# Refining a minibinder against a Bacillus cereus group kinase domain protein

The starting design was a 63-residue minibinder that laid three β-strands and a loop across a largely helical surface of its target, a protein kinase domain-containing protein from the Bacillus cereus group. All structures and effects on binding described here came from prediction, not from laboratory measurement.

Target sequence, possibly a single domain: VYTEREVLKILYEILEIVSVFHNKGIIHRDLRIPNILMKENQISIIDFGLAKLKGEGDERATAYEGEQALMREVHFRSDFYALGHFSLFLLYAGYESNEKHEKHEKPWYDELTLENYNREMLMRMLQIKTPYYENVQDLKKDIAFALERMEVPCFKSF

Starting binder: MRRRVIIQLDPDADERPVEYEGREVVARVRDGEPSATVDGRPARFWSRYFPALEIWLFHVYVD

Folding the sequences together gives this model.
């Protein structure tokens, strides 16, 4: 179970790896749980079977529907879309529902208690709110800023 | 503290049993409908499907 801060640290480490292949113009397009290995405090990304180069066409583009259309777009932001969901998955591992529901009905931004800055970043990654993240460096910058703010203890008592 | 078992279920699997403290905890999805049992009896649970990740996340309460 991860805290909000720990999830951001994990996401930052993943993006260090993503930046390596994004800098080469490579978009993974399949960043799912089985393809992000977290072992011995190390992260690896595997299975580039759906990867494409920036600018490359996709003959199957019209066949994708819904969430898969966003996951498969030949653009760097598709990897951020996937990692937004990956981050939500980690955050939900610690979520405790107050209701006896068999299936949740609320959007994540109403269910999860998140710092406002972090909620906004996730909305942009998930392409719910503009501007979308279009490059890895802008996203890493915002995460680093968020982590820095979360490290400062509050000395106001009282 | 509410005790729970966290289960990840692939969408092509119908169910995933997990042993917890001598109990059988099962997360199940049939025709898109999630359910859970503890020792064969209906259990309280929370679930969420992540379409982009192609996985179900279950929290099955064992109290």

The binder's Phe50, Ile55 and Leu57, on strands 5 and 6, gathered around target Phe89, and Phe50 and Leu57 also met target Tyr92. From the loop between those strands, binder Leu53 reached in among target Ile33, His85, Phe86 and Phe89. Around this hydrophobic center, binder Arg48 and Glu54 formed salt bridges, while binder Arg2, Arg4 and His59 hydrogen-bonded to the target backbone.

Each variant was made from the template, meaning the best design so far.

## Variant 1: W46F and L53A

W46F trimmed a ring lying against target Tyr92, Tyr95 and Ser97, and L53A cut back the leucine held by target Ile33, His85, Phe86 and Phe89. The variant was a far poorer predicted binder and could not be placed reliably. Alanine probably left the leucine's pocket underfilled, although the two changes were not separated here.

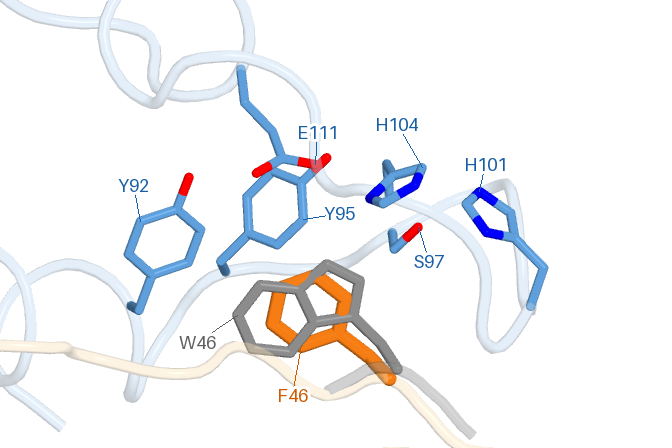
W46F, with the old side chain in gray, the new one in orange, and target residues including Tyr92, Tyr95 and Ser97 in blue. Each close-up shows one of several predicted models, with close polar atoms joined by dashes; a bond that most other predictions lack is treated as absent in the text.

## Variant 2: A52Y and L57E

A52Y enlarged a residue touching target Met71 and His85, while L57E put an acid where leucine had met target Phe89 and Tyr92. Together they were computed to be strongly unfavorable, and no trustworthy complex emerged. Crowding at the loop or burial of a charge against aromatic rings could each explain that.

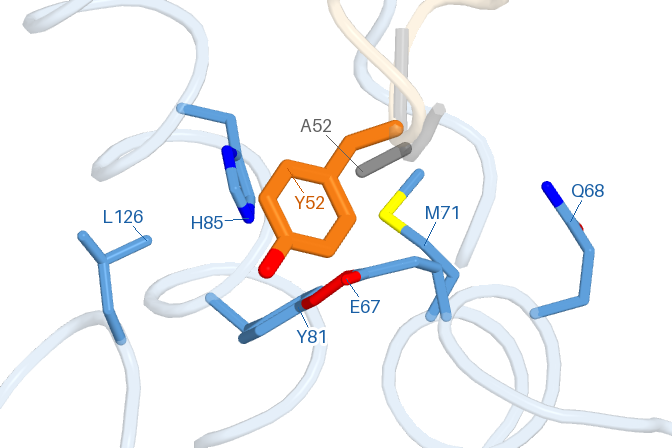
A52Y, laid onto the earlier design's pose, near target Glu67, Met71 and His85.

## Variant 3: I6V and L57V

I6V shortened a residue that grazed target Val1 and Ala93, and L57V shortened the one spanning target Phe89 and Tyr92. This was a poorer predicted binder. Binder Val6 made no steady contact, and Val57 kept only target Phe89. Elsewhere, binder Glu54 lost its salt bridge, Ile55 its contact with target Phe89, and His59 its hydrogen bond to target Tyr92. Valine was probably too short to reach both rings.

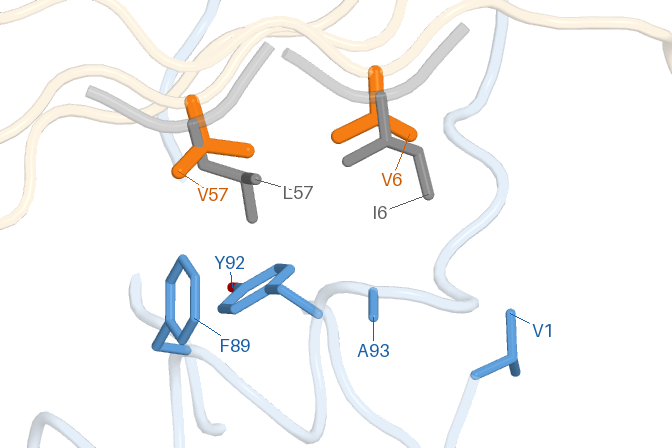
L57V and I6V with target Val1, Phe89, Tyr92 and Ala93.

## Variant 4: R48Q and L53F

R48Q removed an arginine that lay along target Tyr92 and paired with target Glu111; L53F enlarged the leucine in the pocket beside target Phe86. The pair was computed to be very unfavorable, leaving the binding mode uncertain. The lost charge, an overfilled pocket or both may have been responsible.

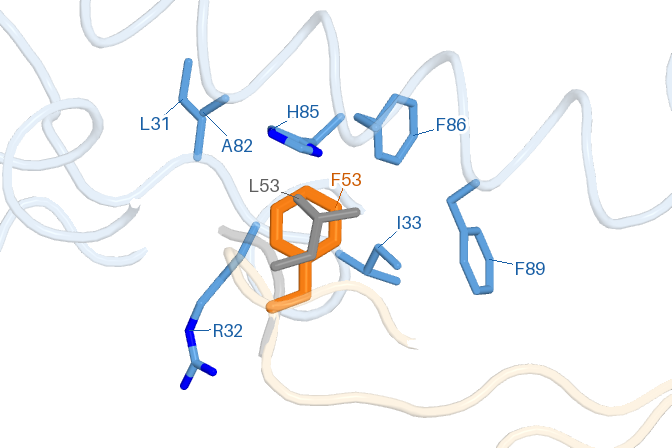
L53F among target Ile33, His85, Phe86 and Phe89.

## Variant 5: P51D and H59F

P51D replaced a proline resting on target Glu67. H59F replaced a histidine that touched target Ala93 and hydrogen-bonded to the backbone of target Tyr92 and Tyr95. A much poorer predicted binder resulted, with no dependable placement. Phenylalanine cannot make those side-chain hydrogen bonds, and aspartate may have been repelled by target Glu67.

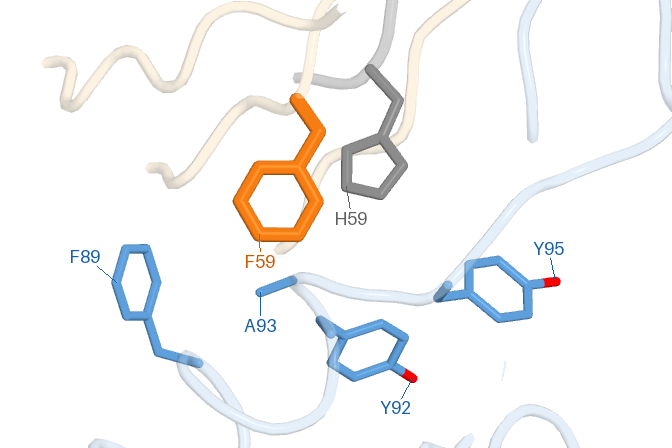
H59F beside target Tyr92, Ala93 and Tyr95.

## Variant 6: R2E and F45Y

R2E reversed the charge of a residue hydrogen-bonded to the backbone of target Ser97, and F45Y added a hydroxyl to a ring brushing target His101. The combination was computed to be about neutral and was not kept. Binder Glu2 paired with target Lys100, binder Tyr45 stayed marginal, and binder Glu54 lost its bridge to target Arg32. Gains and losses may have canceled.

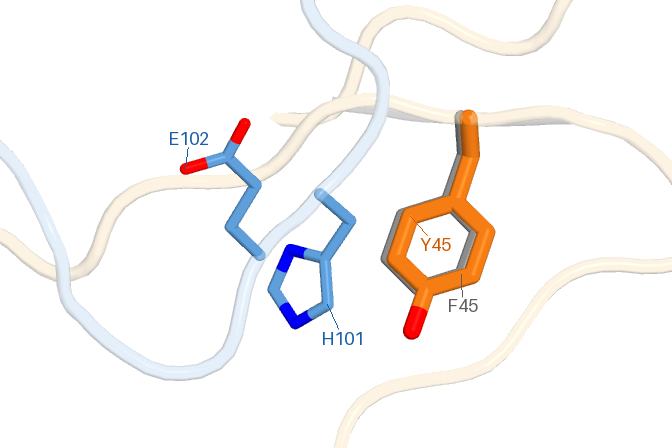
F45Y near target His101 and Glu102.

## Variant 7: F45L and L57F

F45L altered the same marginal position near target His101, while L57F set a ring where leucine had contacted target Phe89 and Tyr92. This variant was a far poorer predicted binder, and its orientation was unresolved. Crowding at the more central position 57 seemed the likelier cause.

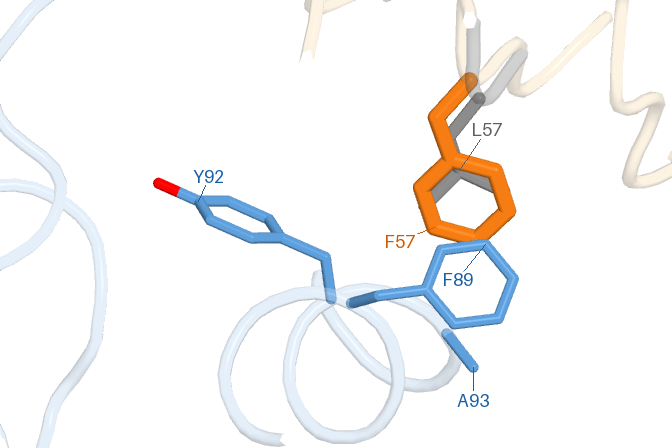
L57F with target Phe89, Tyr92 and Ala93.

## Variant 8: R48Q and E54Y

R48Q took away the partner of target Glu111, and E54Y replaced a glutamate that bridged to target Arg32 and hydrogen-bonded to target Gln68. The changes were computed to be strongly unfavorable. No reliable complex was available to inspect, but removing both of the template's salt bridges was a plausible cause.

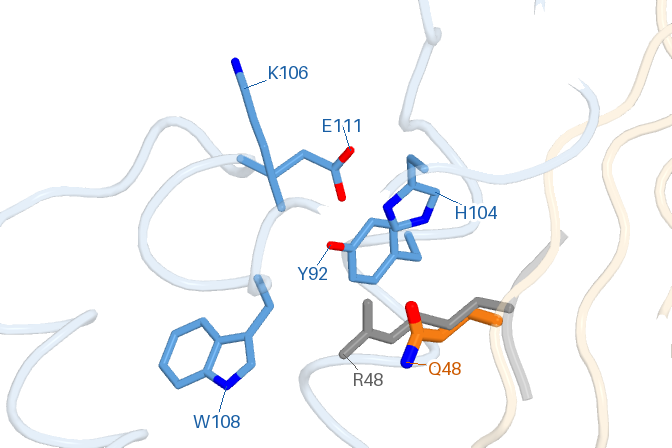
R48Q near target Tyr92, Trp108 and Glu111.

## Variant 9: R2D and F50W

R2D replaced the arginine bonded to the backbone of target Ser97, and F50W enlarged the ring seated against target Leu88, Phe89 and Tyr92. The result was a poorer predicted binder without a well-defined position. Tryptophan may have been too bulky for that seat, though a contribution from the aspartate could not be excluded.

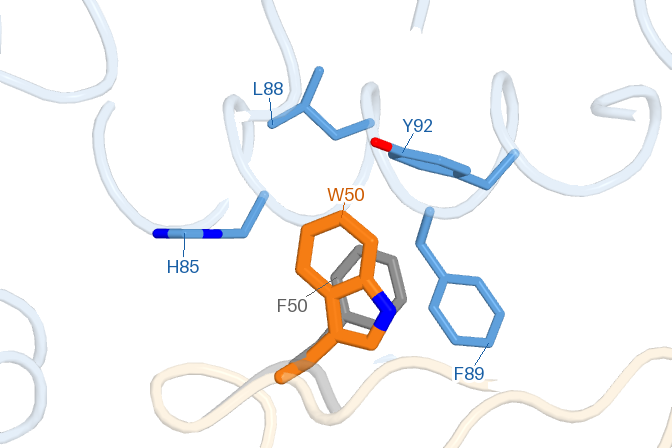
F50W among target His85, Leu88, Phe89 and Tyr92.

## Variant 10: F45K and R48Q

F45K placed a positive charge where phenylalanine had skimmed target His101, while R48Q removed the one beside target Tyr92 and Glu111. This was computed to be unfavorable, again with uncertain placement. All three variants containing R48Q had fallen behind, suggesting that the arginine mattered, although it was never changed alone.

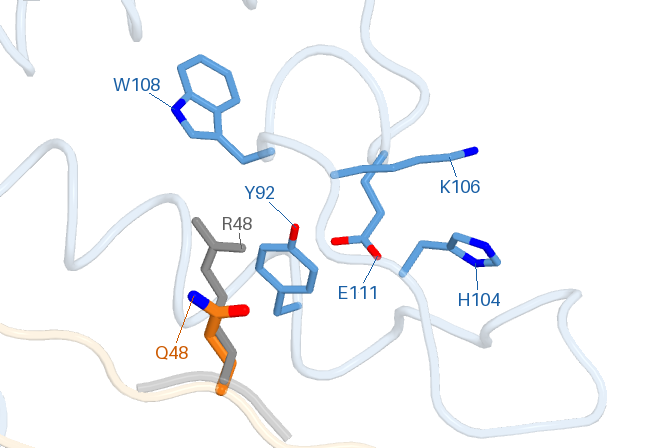
R48Q with target Tyr92, Lys106 and Glu111.

## Variant 11: Q8T and W46F

Q8T shortened a residue touching target Phe89, and W46F again reduced the ring against target Tyr92, Tyr95 and Ser97. The variant was a better predicted binder and replaced the starting design as the template. Both new residues kept their predecessors' partners, so the contacts did not explain the gain. The tolerance of W46F here pointed toward L53A as the problem in variant 1.

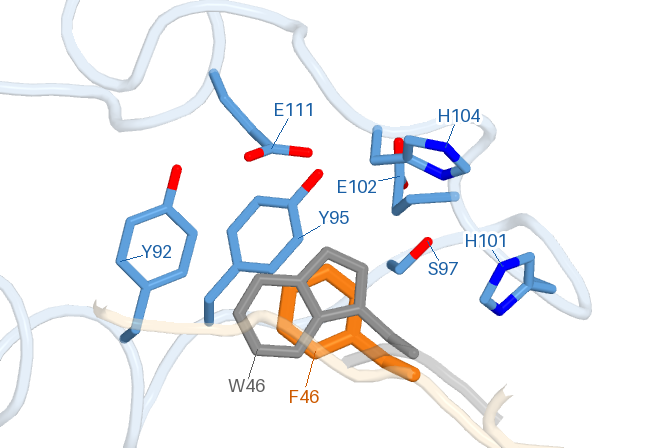
W46F beside target Tyr92, Tyr95 and Ser97.

## Variant 12: R44D and I55V

R44D reversed a charge just within reach of target Lys100, and I55V trimmed a residue that in this template contacted target Ile33 and Phe89. The changes were computed to be favorable, and both were carried forward. Binder Val55 retained target Phe89, binder Asp44 remained peripheral, and binder Arg48 gained contact with target Glu105. Relief of repulsion near the lysine may have helped, but neither change was isolated.

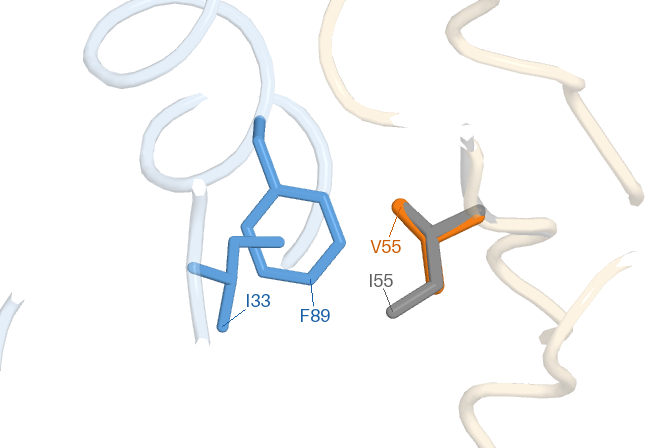
I55V with target Ile33 and Phe89.

## Variant 13: I6V and V55A

I6V revisited the light contact with target Val1 and Ala93, while V55A shortened the valine on target Phe89. That gave a poorer predicted binder. Binder Ala55 lost the ring and only brushed target Ile33, and binder Val6 grazed target Ala93. Position 55 apparently needed more reach than alanine offered.

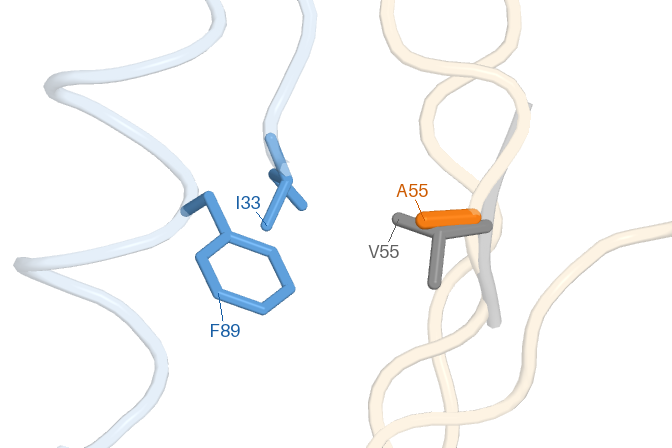
V55A with target Ile33 and Phe89.

## Variant 14: L57A

L57A alone cut back the leucine spanning target Phe89 and Tyr92. It was computed to be highly unfavorable. The alanine kept only target Phe89, and neighboring binder His59 lost a hydrogen bond to the backbone of target Ala93 and its packing against target Tyr95. The leucine probably both covered the aromatic patch and helped seat its strand.

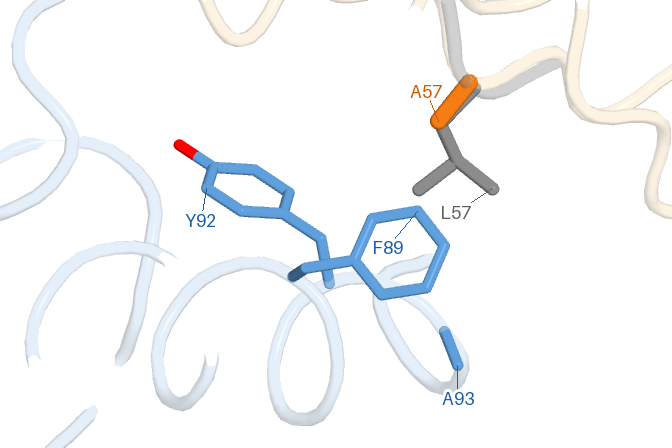
L57A beside target Phe89, Tyr92 and Ala93.

## Variant 15: Y49H

Y49H changed a strand 5 residue whose backbone hydrogen-bonded to target Glu105. This single change made a better predicted binder, which became the template. The backbone bond persisted, while binder Ala52 gained packing and a backbone hydrogen bond with target Glu67, and binder Glu54 settled against target Arg32. The benefit therefore looked indirect, perhaps through better seating of the adjacent loop.

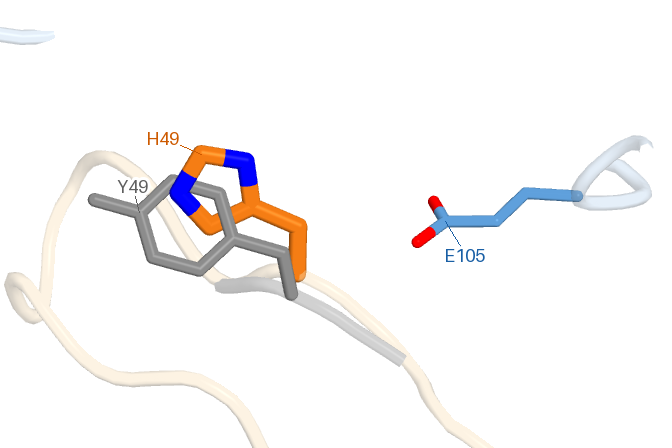
Y49H near target Glu105.

## Variant 16: V55E and L57Y

V55E put a charge where valine had touched target Phe89, and L57Y enlarged the leucine on target Phe89 and Tyr92. The variant was a much poorer predicted binder. Binder Glu55 merely skimmed target Ile33 and Pro34. Binder Tyr57 kept both rings and added packing and a hydrogen bond with target Ala93, but binder Leu53 lost target Phe86. The added contacts apparently could not offset disturbed hydrophobic packing.

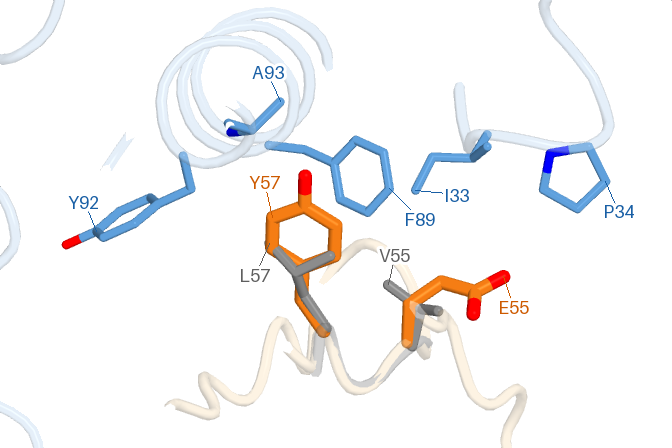
L57Y and V55E with target Ile33, Pro34, Phe89, Tyr92 and Ala93.

## Variant 17: I6R

I6R lengthened a side chain that had scarcely reached target Ala93. Predicted binding was essentially unchanged, and the template stayed. The arginine rested on target Ala93, and binder Arg4 gained a hydrogen bond to the backbone of target Gly94. Binder His59 traded its bond to target Tyr95 for one to Ala93. This edge seemed able to rearrange with little net effect.

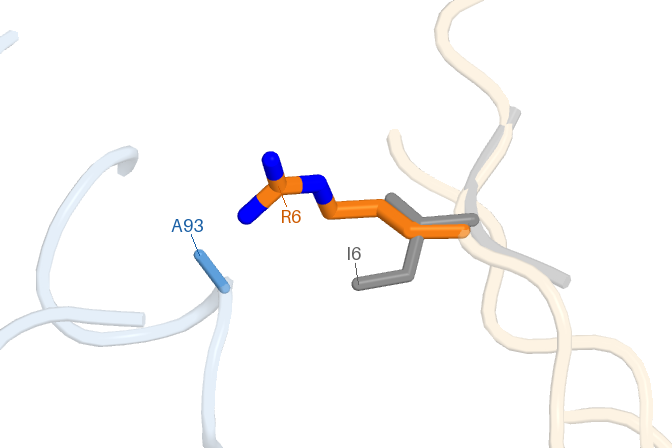
I6R beside target Ala93.

## Variant 18: D44E and P51I

D44E extended a residue grazing target His101, and P51I replaced the proline that lay against target Glu67 and made a backbone hydrogen bond to target Gln68. The pair was computed to be unfavorable. Binder Glu44 reached target Lys100, and binder Pro34 and Phe45 met target His101. However, binder Ile51 lost the hydrogen bond and most of its contact, and binder Glu54 no longer packed against target Arg32. Proline's rigidity may have held the loop in shape.

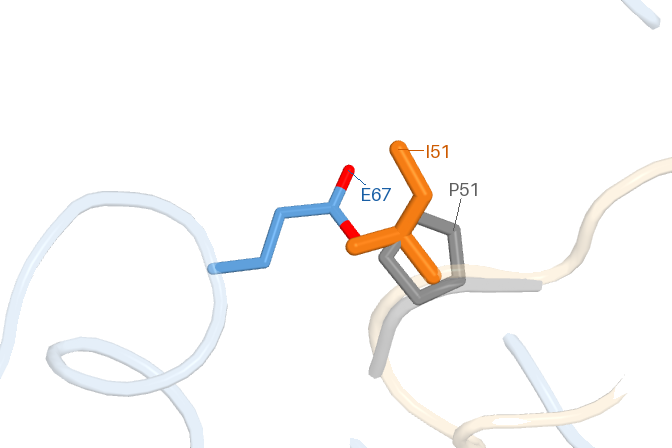
P51I near target Glu67.

## The final design and what the target wanted

Variant 15, carrying Q8T, R44D, W46F, Y49H and I55V, was the best overall. It was a far better predicted binder than the start, with a confidently modelled interface.

Final binder: MRRRVIITLDPDADERPVEYEGREVVARVRDGEPSATVDGRPADFFSRHFPALEVWLFHVYVD

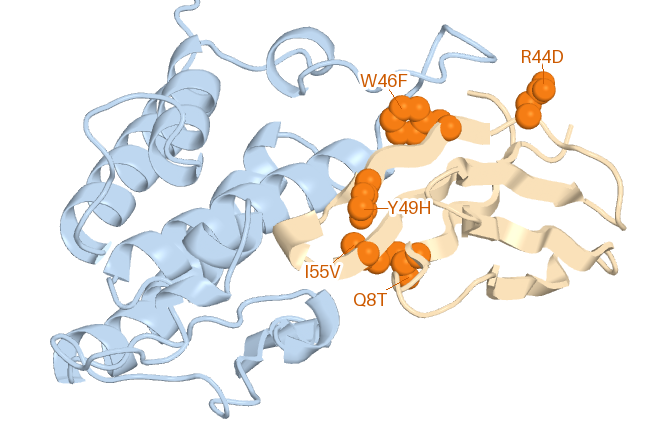
The final complex, with the target in pale blue, the binder in pale orange, and side chains that differ from the start as orange spheres.

The predictions favored a closely fitted hydrophobic center: binder Phe50 and Leu57 against target Phe89 and Tyr92, binder Leu53 in the pocket by target Phe86, and valine at binder position 55. Evidence was firmest for Leu57, where alanine alone was very costly and every variant with a smaller, aromatic or charged replacement fell behind.

Around that center, the favored binder had Phe46 against target Tyr92 and Tyr95, Arg48 paired with target Glu111, Glu54 paired with target Arg32 and Arg72, and His59 bonded to the target backbone. It kept the compact Pro51 and Ala52 in its loop, with histidine preferred to tyrosine at position 49.

Although most changes came in pairs, the predictions argued against putting acids on the aromatic patch, shrinking central residues to alanine or enlarging them, and removing the salt bridges or loop proline. They favored modest adjustments around an intact center.